Nanobody mutations at the surface of a DUF4176 protein

The target was a DUF4176 domain-containing protein from Pseudobutyrivibrio, or possibly one domain of it.

Target sequence: MENKKWLPLGSVVILDGGIQKLMIVSRGMVIPIRGKEYMFEYGGCVYPQGLVSDRVFYFNEEDIQEVVFKGFADVDDERMEKNLNKWIAEKNIERGKVKLLKGKEQ

Starting binder, a nanobody of 117 residues: QVQLAESGGGLVQPGGSLRLSCSASGGTLFIHAMGWYRQAPGKQRELVASILNTPEGDTNYADSVKGRFTISRDNVEKRVYLEMNNLKPEDTAVYYCNAYAFMDSYWGQGTQVTVSS

Co-folded model of the target and the binder:
Amino acid sequence: MENKKWLPLGSVVILDGGIQKLMIVSRGMVIPIRGKEYMFEYGGCVYPQGLVSDRVFYFNEEDIQEVVFKGFADVDDERMEKNLNKWIAEKNIERGKVKLLKGKEQ
Amino acid sequence: QVQLAESGGGLVQPGGSLRLSCSASGGTLFIHAMGWYRQAPGKQRELVASILNTPEGDTNYADSVKGRFTISRDNVEKRVYLEMNNLKPEDTAVYYCNAYAFMDSYWGQGTQVTVSS
């Protein structure tokens, strides 16, 4: 929890219920939904097309069916992981769910 | 660093319409959410509407404005709009543009909307 292990940027995943590959291009995003702020762990673009637009899929570790490829990670990624975990602990932001994005949780 | 500039506020009669505009500038940060909040005197700031950069362009509205307000985004100009129709005295507030990038949020200075006879 306090020491969450993050998939590196550039990781390629497949989400539950789908076959589309997504490449992780962002980590730790705050999204406002119905007057409350939520955190999503990952943002991904369609693989192999990439960021052909600014459109991004938001998801969390529990939404991942398969990690097809684990991206590059070195000491810079380790430093970023620590910063992300510190930020989550300090902000105490509730994790979002994909259902919330569609307005399903009325 | 993202800078937000709001425009379009003013005085309008009940039943009238206004269009708020907000432009984002000053940065290369990827903006994944933009929206509008409002704060009336003596009340807490509340979300009015938001629009996400999801593939479907997901939007969210406060119940009090559903069917009357519409949020939209102009990707070419990096702008977000709030079309406000059938305005009511209770819509009177300072309206703030808001944007989210990475771990941070950014706020405009606000624009006054006053609905009065």
């Amino acid at each position: 929890m306090e020491n969450k292990k993050w998939l590196p940027l550039g990781s390629v995943v497949i989400l539950d219920g789908g076959i589309q590959k997504l490449m992780i291009v962002s980590r730790g995003m705050v999204i406002p939904i119905r007057g409350k702020e939520y955190m999503f762990e990952y943002g991904g673009c369609v693989y192999p097309q990439g960021l052909v637009s600014d459109r991004v899929f938001y998801f969390n570790e529990e939404d991942i069916q398969e990690v097809v490829f684990k991206g590059f990670a070195d000491v810079d990624d380790e430093r970023m992981e620590k910063n992300l975990n510190k930020w989550i602990a300090e902000k105490n932001i509730e994790r979002g769910k994909v259902k919330l994005l569609k307005g399903k949780e009325q | 660093q993202v800078q937000l500039a709001e425009s379009g506020g003013g005085l309008v009669q009940p039943g009238g319409s206004l269009r708020l505009s907000c432009s984002a500038s000053g940065g290369t940060l990827f903006i994944h959410a933009m929206g509008w909040y409002r704060q009336a005197p003596g009340k807490q700031r509340e979300l009015v509407a938001s629009i996400l950069n999801t593939p479907e362009g997901d939007t969210n509205y406060a119940d009090s404005v559903k069917g009357r307000f519409t949020i939209s985004r102009d990707n070419v100009e990096k702008r977000v709009y709030l079309e406000m129709n059938n305005l009511k005295p209770e819509d009177t507030a300072v309206y703030y543009c808001n944007a989210y990038a990475f771990m941070d949020s950014y706020w405009g200075q606000g624009t006054q909307v006053t609905v009065s006879s």

Numbering is sequential along each chain and follows no antibody scheme. The site on the target included strand residues Ser26 to Pro32, Glu37, Phe57 and Tyr58, loops around Arg34 and Asp54, and the helical residues Leu84, Trp87, Leu101 and Lys102. All three of the nanobody's binding loops, CDR1, CDR2 and CDR3, reached it.

Every structure and outcome here was computed, and no affinity was measured. Each mutant carried a single mutation in the binder and was compared with the template, the best design up to that point.

1. Threonine 54 in CDR2 was changed to tryptophan, and predicted binding was weaker. The threonine had packed against the target's Tyr58 while its backbone hydrogen-bonded to target Arg55. The mutant could not be placed reliably on the target, so its contacts were unknown, though a bulky indole may have been hard to accommodate. The template was kept.

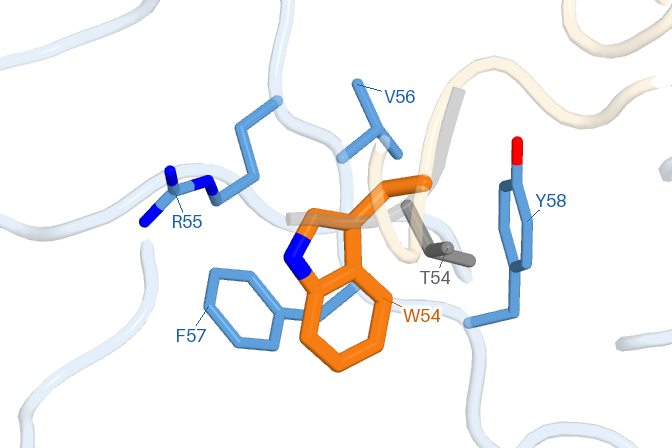
Threonine 54 (gray) to tryptophan (orange), with the target's Arg55, Val56, Phe57 and Tyr58 in blue. Dashes in these pictures mark polar contacts in a single prediction; only those that persist from model to model count as bonds in the text.

2. Mutating proline 55 to serine, also in CDR2, was predicted to impair binding. The proline ring had rested on the target's Val56 and Phe57, and the mutant gave no dependable model of the complex. Proline both offers a nonpolar surface and restrains the backbone, and serine may have fallen short in either role. The mutation was dropped.

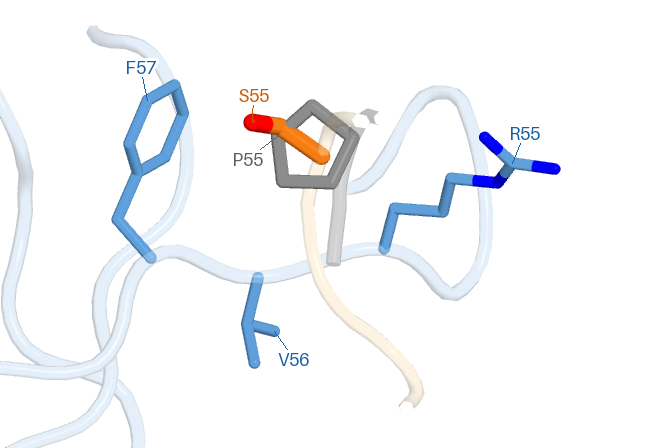
Proline 55 to serine, beside target Arg55, Val56 and Phe57.

3. With alanine 33 to serine in CDR1, predicted affinity increased. Both side chains packed on the target's Pro32, and the added hydroxyl showed no hydrogen bond to the target. Elsewhere, binder Phe30 and Arg73 lost touch with target Asp54, and binder Phe102 with target Met80. The contacts thus left the gain unexplained. This mutant became the template.

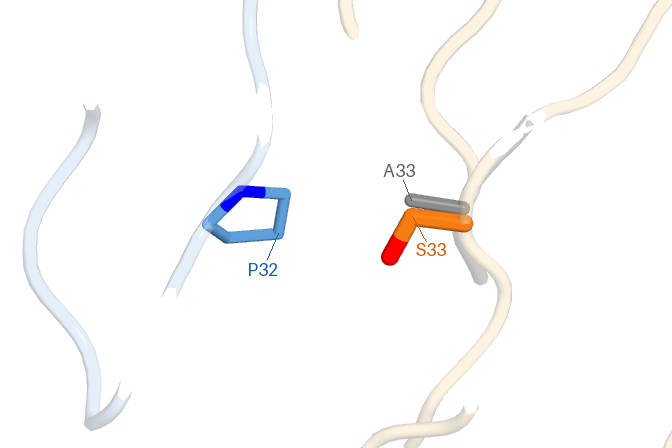
Alanine 33 to serine, next to target Pro32.

4. Methionine 103 to arginine, in CDR3, gave a better predicted binder. Methionine had lain against the target's Leu84 and Trp87. Arginine kept Trp87, added packing on target Gly28 and Val30, and hydrogen-bonded to the backbone of target Arg27 and Gly28. Binder Arg73 also regained its salt bridge with target Asp54. Arginine's long stem and hydrogen-donating tip probably suited a spot where an aromatic ring lay near available backbone carbonyls. Arg103 was carried forward with Ser33.

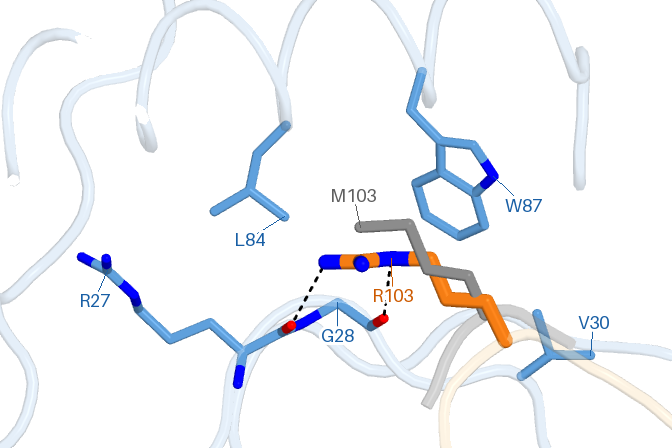
Methionine 103 to arginine, among target Arg27, Gly28, Val30, Leu84 and Trp87.

5. Predicted affinity decreased when arginine 103 was changed to asparagine. Of the arginine's partners on the target, only Trp87 remained, and the salt bridge from binder Arg73 disappeared again. Asparagine can donate hydrogen bonds too, but it was probably too short to reach the target backbone at Arg27 and Gly28. Arginine stayed.

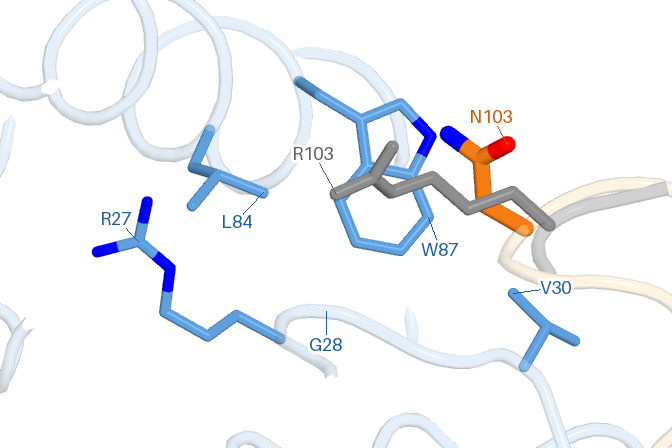
Arginine 103 to asparagine, with target Arg27, Gly28, Val30, Leu84 and Trp87.

6. Tyrosine 100 to proline, in CDR3, was expected to hurt badly. The tyrosine had packed on the target's Val30, Pro32 and Glu37 and formed a hydrogen bond with that glutamate. No trustworthy binding arrangement emerged for the mutant. Proline has neither the broad ring nor the hydroxyl, and it may also have distorted the loop. The template was unchanged.

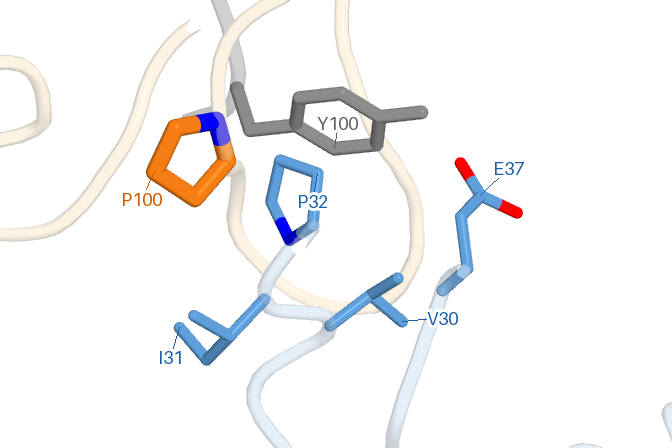
Tyrosine 100 to proline, near target Val30, Ile31, Pro32 and Glu37.

7. Aspartate 58 to glutamine, in CDR2, left predicted binding about the same. The aspartate had touched target Leu101 and formed a salt bridge with target Lys102. Glutamine instead hydrogen-bonded to the target backbone at Leu100 and packed on target Leu101 and Gly103. Binder Glu56 lost its own salt bridge to that lysine as well. Either the new contacts compensated or the charge pairs had contributed little. The template kept Asp58.

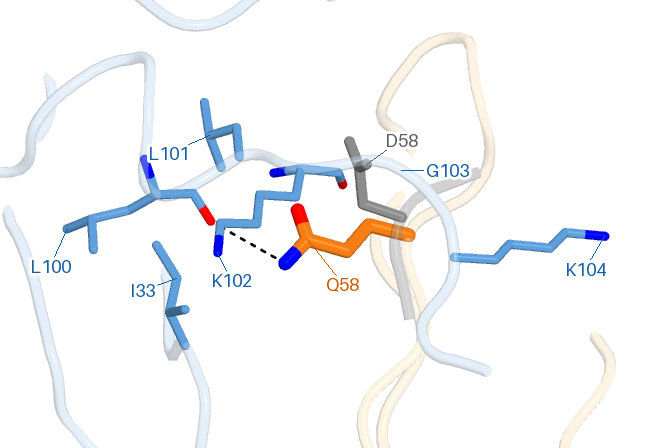
Aspartate 58 to glutamine, with target Ile33, Leu100, Leu101, Lys102, Gly103 and Lys104.

8. Changing histidine 32 to leucine in CDR1 made a poorer predicted binder. Leucine preserved packing on the target's Met29 and Ile31, but gave up the contact with target Tyr58 and the hydrogen bond to the backbone of target Val30. A flat ring bearing polar nitrogens apparently served this strand better than a purely nonpolar side chain. Histidine was retained.

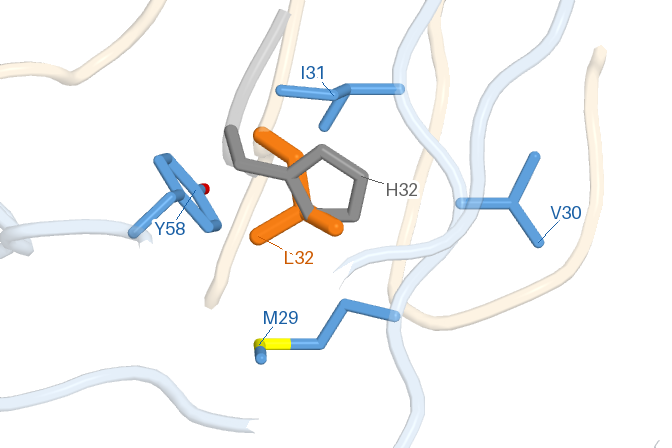
Histidine 32 to leucine, facing target Met29, Val30, Ile31 and Tyr58.

9. Phenylalanine 30 to alanine, in CDR1, made little difference to predicted affinity. The phenyl ring had leaned on the target's Val56, whereas alanine made no consistent contact, and binder Arg103 slipped off target Gly28. That so large a side chain could go at little cost suggested it had been adding little. The mutation was not adopted.

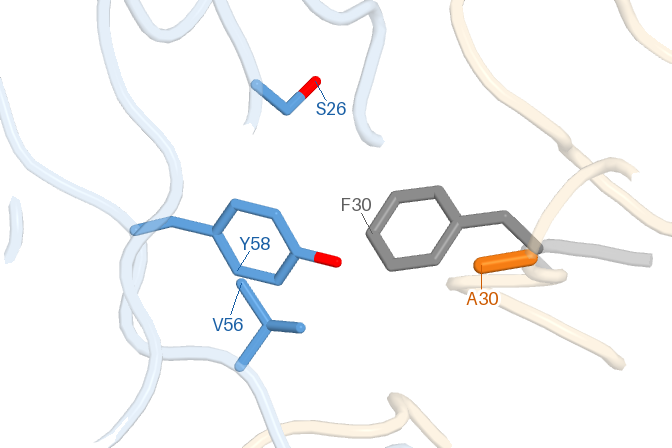
Phenylalanine 30 to alanine, near target Ser26, Val56 and Tyr58.

10. Phenylalanine 30 to leucine was predicted to improve binding. Leucine packed on the target's Leu51 and Asp54 in place of Val56. In the binder framework, Asn75 gained a hydrogen bond to the backbone of target Ser53, and Val76 packed on that serine. Binder Arg73 lost its salt bridge, and Arg103 its packing on target Gly28. A branched, medium-sized side chain seemed to fit this target loop in a way that neither the ring nor alanine had. Leu30 joined Ser33 and Arg103 in the template.

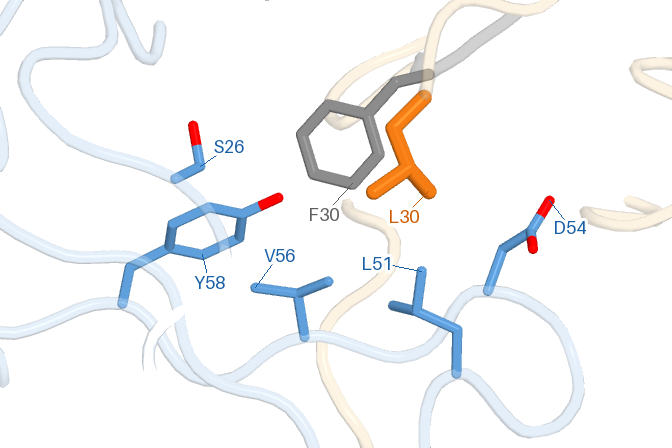
Phenylalanine 30 to leucine, with target Ser26, Leu51, Asp54, Val56 and Tyr58.

11. For tyrosine 100 to leucine, predicted binding was much weaker. As with proline, the modelled complex was too uncertain to yield contacts. Since leucine places no unusual restraint on a backbone, the likelier common cause was the loss of tyrosine's packing on target Val30 and Pro32 and its hydrogen bond to target Glu37. The shares of ring and hydroxyl could not be separated. Tyr100 remained.

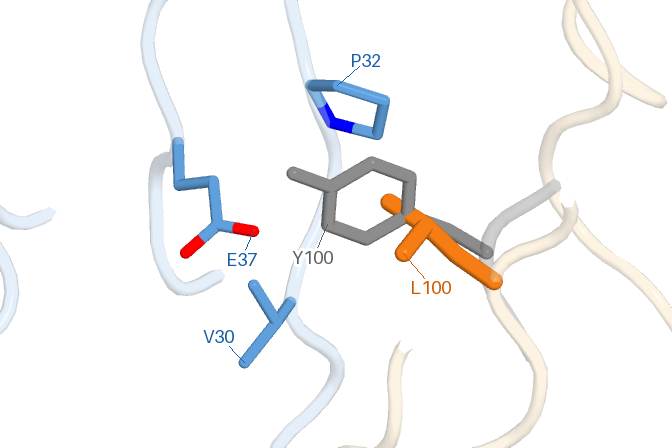
Tyrosine 100 to leucine, beside target Val30, Pro32 and Glu37.

12. Threonine 54 to serine caused a large decrease in predicted affinity. The backbone hydrogen bond to target Arg55 survived, but the packing on target Tyr58 did not. Binder Asn53 also lost its hold on that tyrosine, and binder His32 its packing on target Val30, although binder Leu52 reached target Leu101. Serine lacks only threonine's methyl group, which may therefore have helped seat the loop against Tyr58. The mutant was set aside.

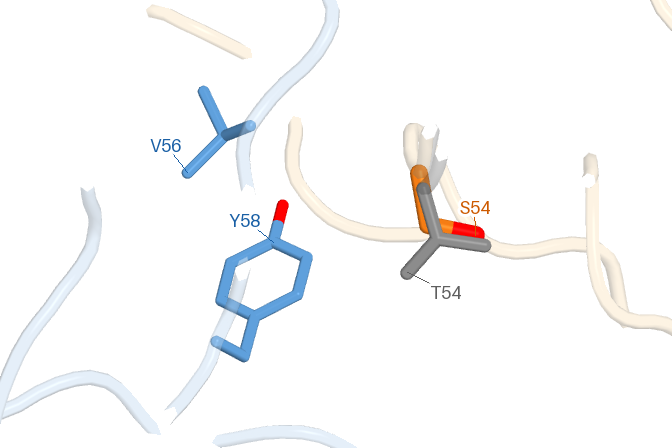
Threonine 54 to serine, next to target Val56 and Tyr58.

13. Leucine 30 to glutamate was expected to hurt. Glutamate only grazed the target's Leu51, Asp54 and Val56, and binder His32 stopped packing on target Val30. A carboxylate was plausibly unwelcome among nonpolar side chains and another acid. That would explain why it impaired predicted binding when simply trimming the earlier phenylalanine to alanine had not. Leucine was kept.

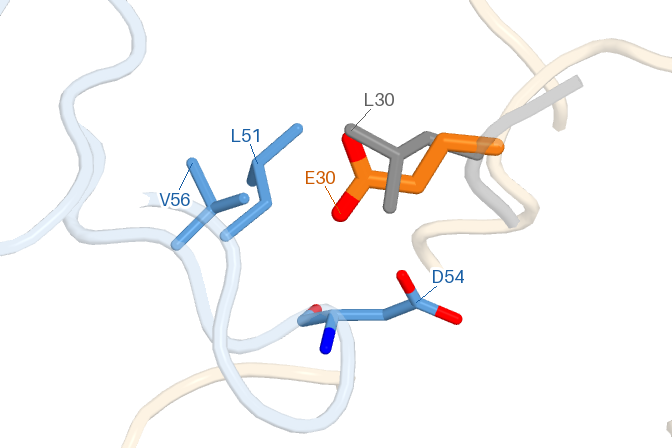
Leucine 30 to glutamate, with target Leu51, Asp54 and Val56.

14. After aspartate 58 was mutated to threonine, predicted affinity was essentially unchanged. In this template the aspartate only brushed target Leu101 and Lys102, whereas threonine packed on Leu101 and hydrogen-bonded to its backbone. Other gains included a backbone hydrogen bond between binder Thr59 and target Glu105, but binder Asn75 and Val76 let go of target Ser53. Contacts gained at one edge may have been paid for at another. The template stood.

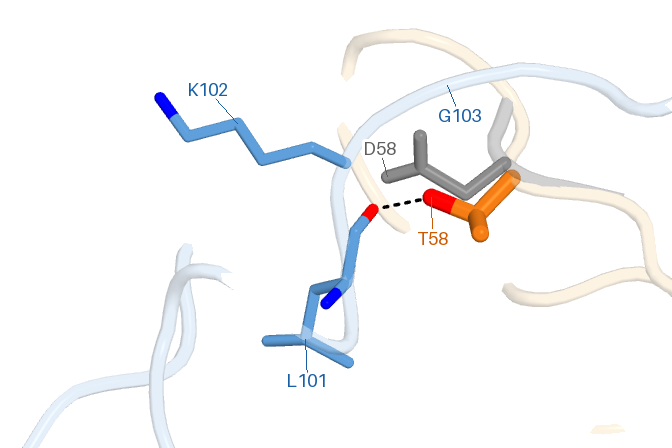
Aspartate 58 to threonine, near target Leu101, Lys102 and Gly103.

15. Threonine 54 to isoleucine gave a poorer predicted binder. Isoleucine packed on the target's Tyr58 and Leu101, but the backbone hydrogen bond to target Arg55 was gone. Binder Asn53 shifted toward target Asp54 and Arg55 and lost its backbone pairing with target Val56, while binder Leu52 left target Ile31. Together with tryptophan and serine, this suggested a close fit to threonine's size and shape. Thr54 was retained.

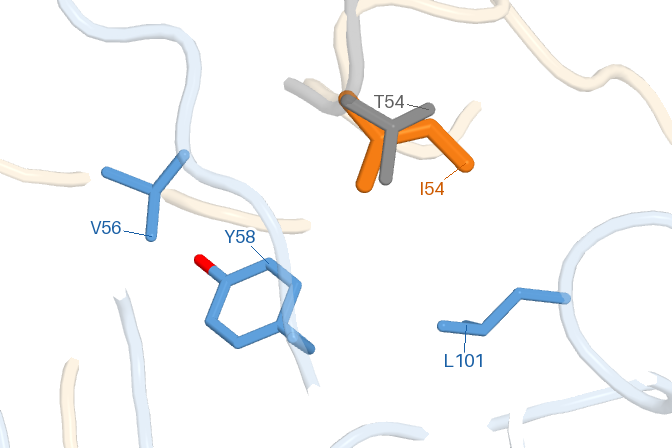
Threonine 54 to isoleucine, with target Val56, Tyr58 and Leu101.

16. Proline 55 to lysine was predicted to impair binding severely. Proline had packed on the target's Phe57, but lysine made only glancing contact with it and with target Arg55. Binder Asn75 and Val76 lost target Ser53, and binder Phe102 lost target Met29. Gains elsewhere, including the salt bridge from binder Arg73, did not compensate. As with serine, losing the rigid ring probably mattered, and a positive charge near the target's arginine may have added to the cost. Proline stayed.

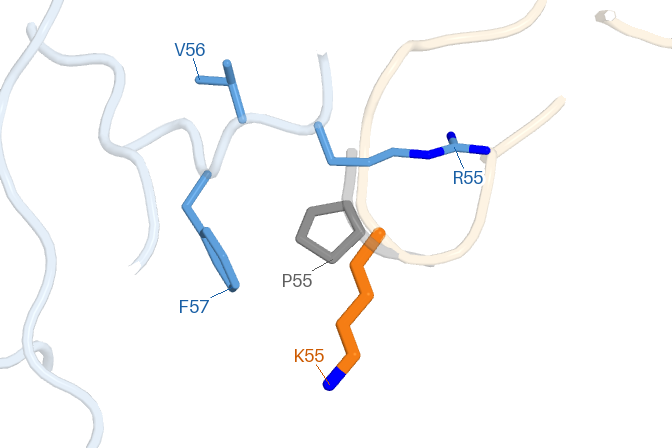
Proline 55 to lysine, beside target Arg55, Val56 and Phe57.

17. With asparagine 53 to tyrosine, in CDR2, predicted binding was weaker. Asparagine had hydrogen-bonded to the target's Tyr58 and the backbone of its Asp54, packed on Tyr58, and paired backbone to backbone with target Val56. Tyrosine kept only the backbone pairing and lay against target Asp54. Binder His32 gained a hydrogen bond to target Tyr58 but lost the one to target Val30. The large ring apparently could not reproduce the small amide's bonding geometry, and the mutation was dropped.

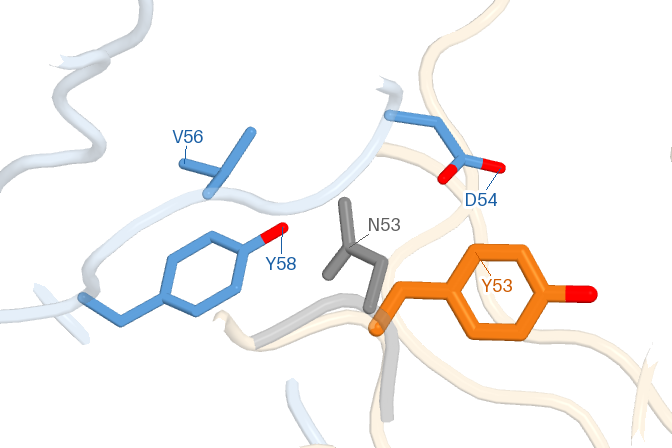
Asparagine 53 to tyrosine, among target Asp54, Val56 and Tyr58.

18. Asparagine 53 to leucine made a far poorer predicted binder. Leucine scarcely met the target's Asp54 and kept none of the hydrogen bonds, not even the backbone pairing. Binder Leu52 and Glu56 picked up contacts around target Leu101, while binder Leu30, His32 and Leu47 each lost packing. Because leucine is close to asparagine in size, the missing polar amide was the likely cause. The template kept Asn53.

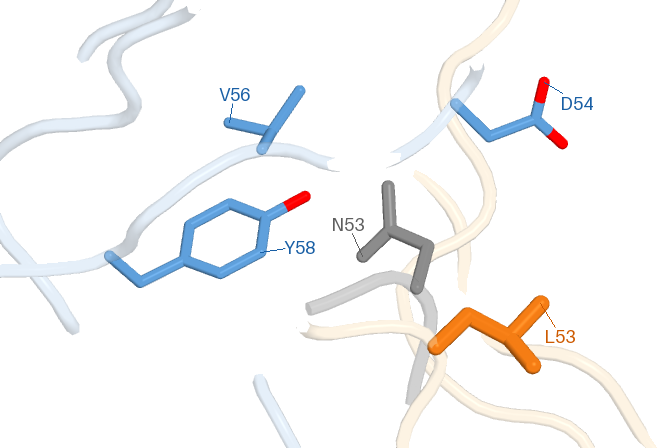
Asparagine 53 to leucine, with target Asp54, Val56 and Tyr58.

The best design overall was mutant 10, which combined alanine 33 to serine, methionine 103 to arginine and phenylalanine 30 to leucine. Its predicted binding was much stronger than that of the starting nanobody, and its interface was modelled with confidence.

Final sequence: QVQLAESGGGLVQPGGSLRLSCSASGGTLLIHSMGWYRQAPGKQRELVASILNTPEGDTNYADSVKGRFTISRDNVEKRVYLEMNNLKPEDTAVYYCNAYAFRDSYWGQGTQVTVSS

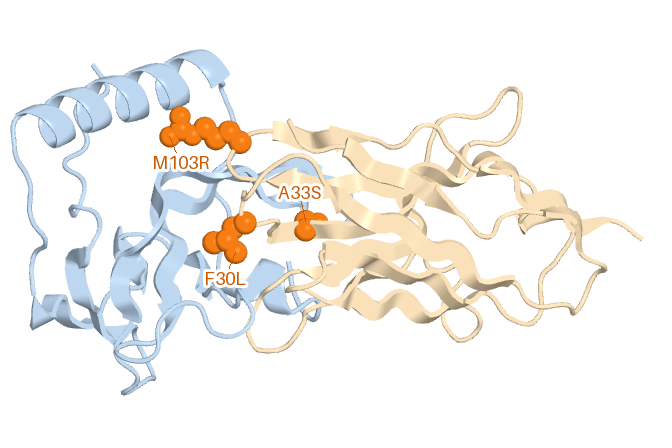
The whole final complex, with the target in pale blue, the binder in pale orange and the side chains that differ from the start as orange spheres.

The predictions favored a binder that held two neighboring stretches of this target. Along the target's Asp54 to Tyr58, they favored a small hydrogen-bonding amide at binder position 53, threonine's compact branch at 54 and proline's ring at 55. Along the target strand from Arg27 to Pro32, they favored histidine at binder position 32 and a long hydrogen donor, arginine, at 103, both bonding to the target backbone. Tyrosine at binder position 100 covered that strand and reached target Glu37.

Around this core, the models preferred leucine at binder position 30, against target Leu51, and serine at 33 for reasons that remained unclear. Binder position 58 tolerated each polar side chain tried, and salt bridges were a poor guide to predicted affinity. The changes to avoid, by these predictions, were an acid at binder position 30, a short side chain at 103, a nonpolar one at 32, 53 or 100, and any of the tested departures from Asn53, Thr54 and Pro55 in CDR2.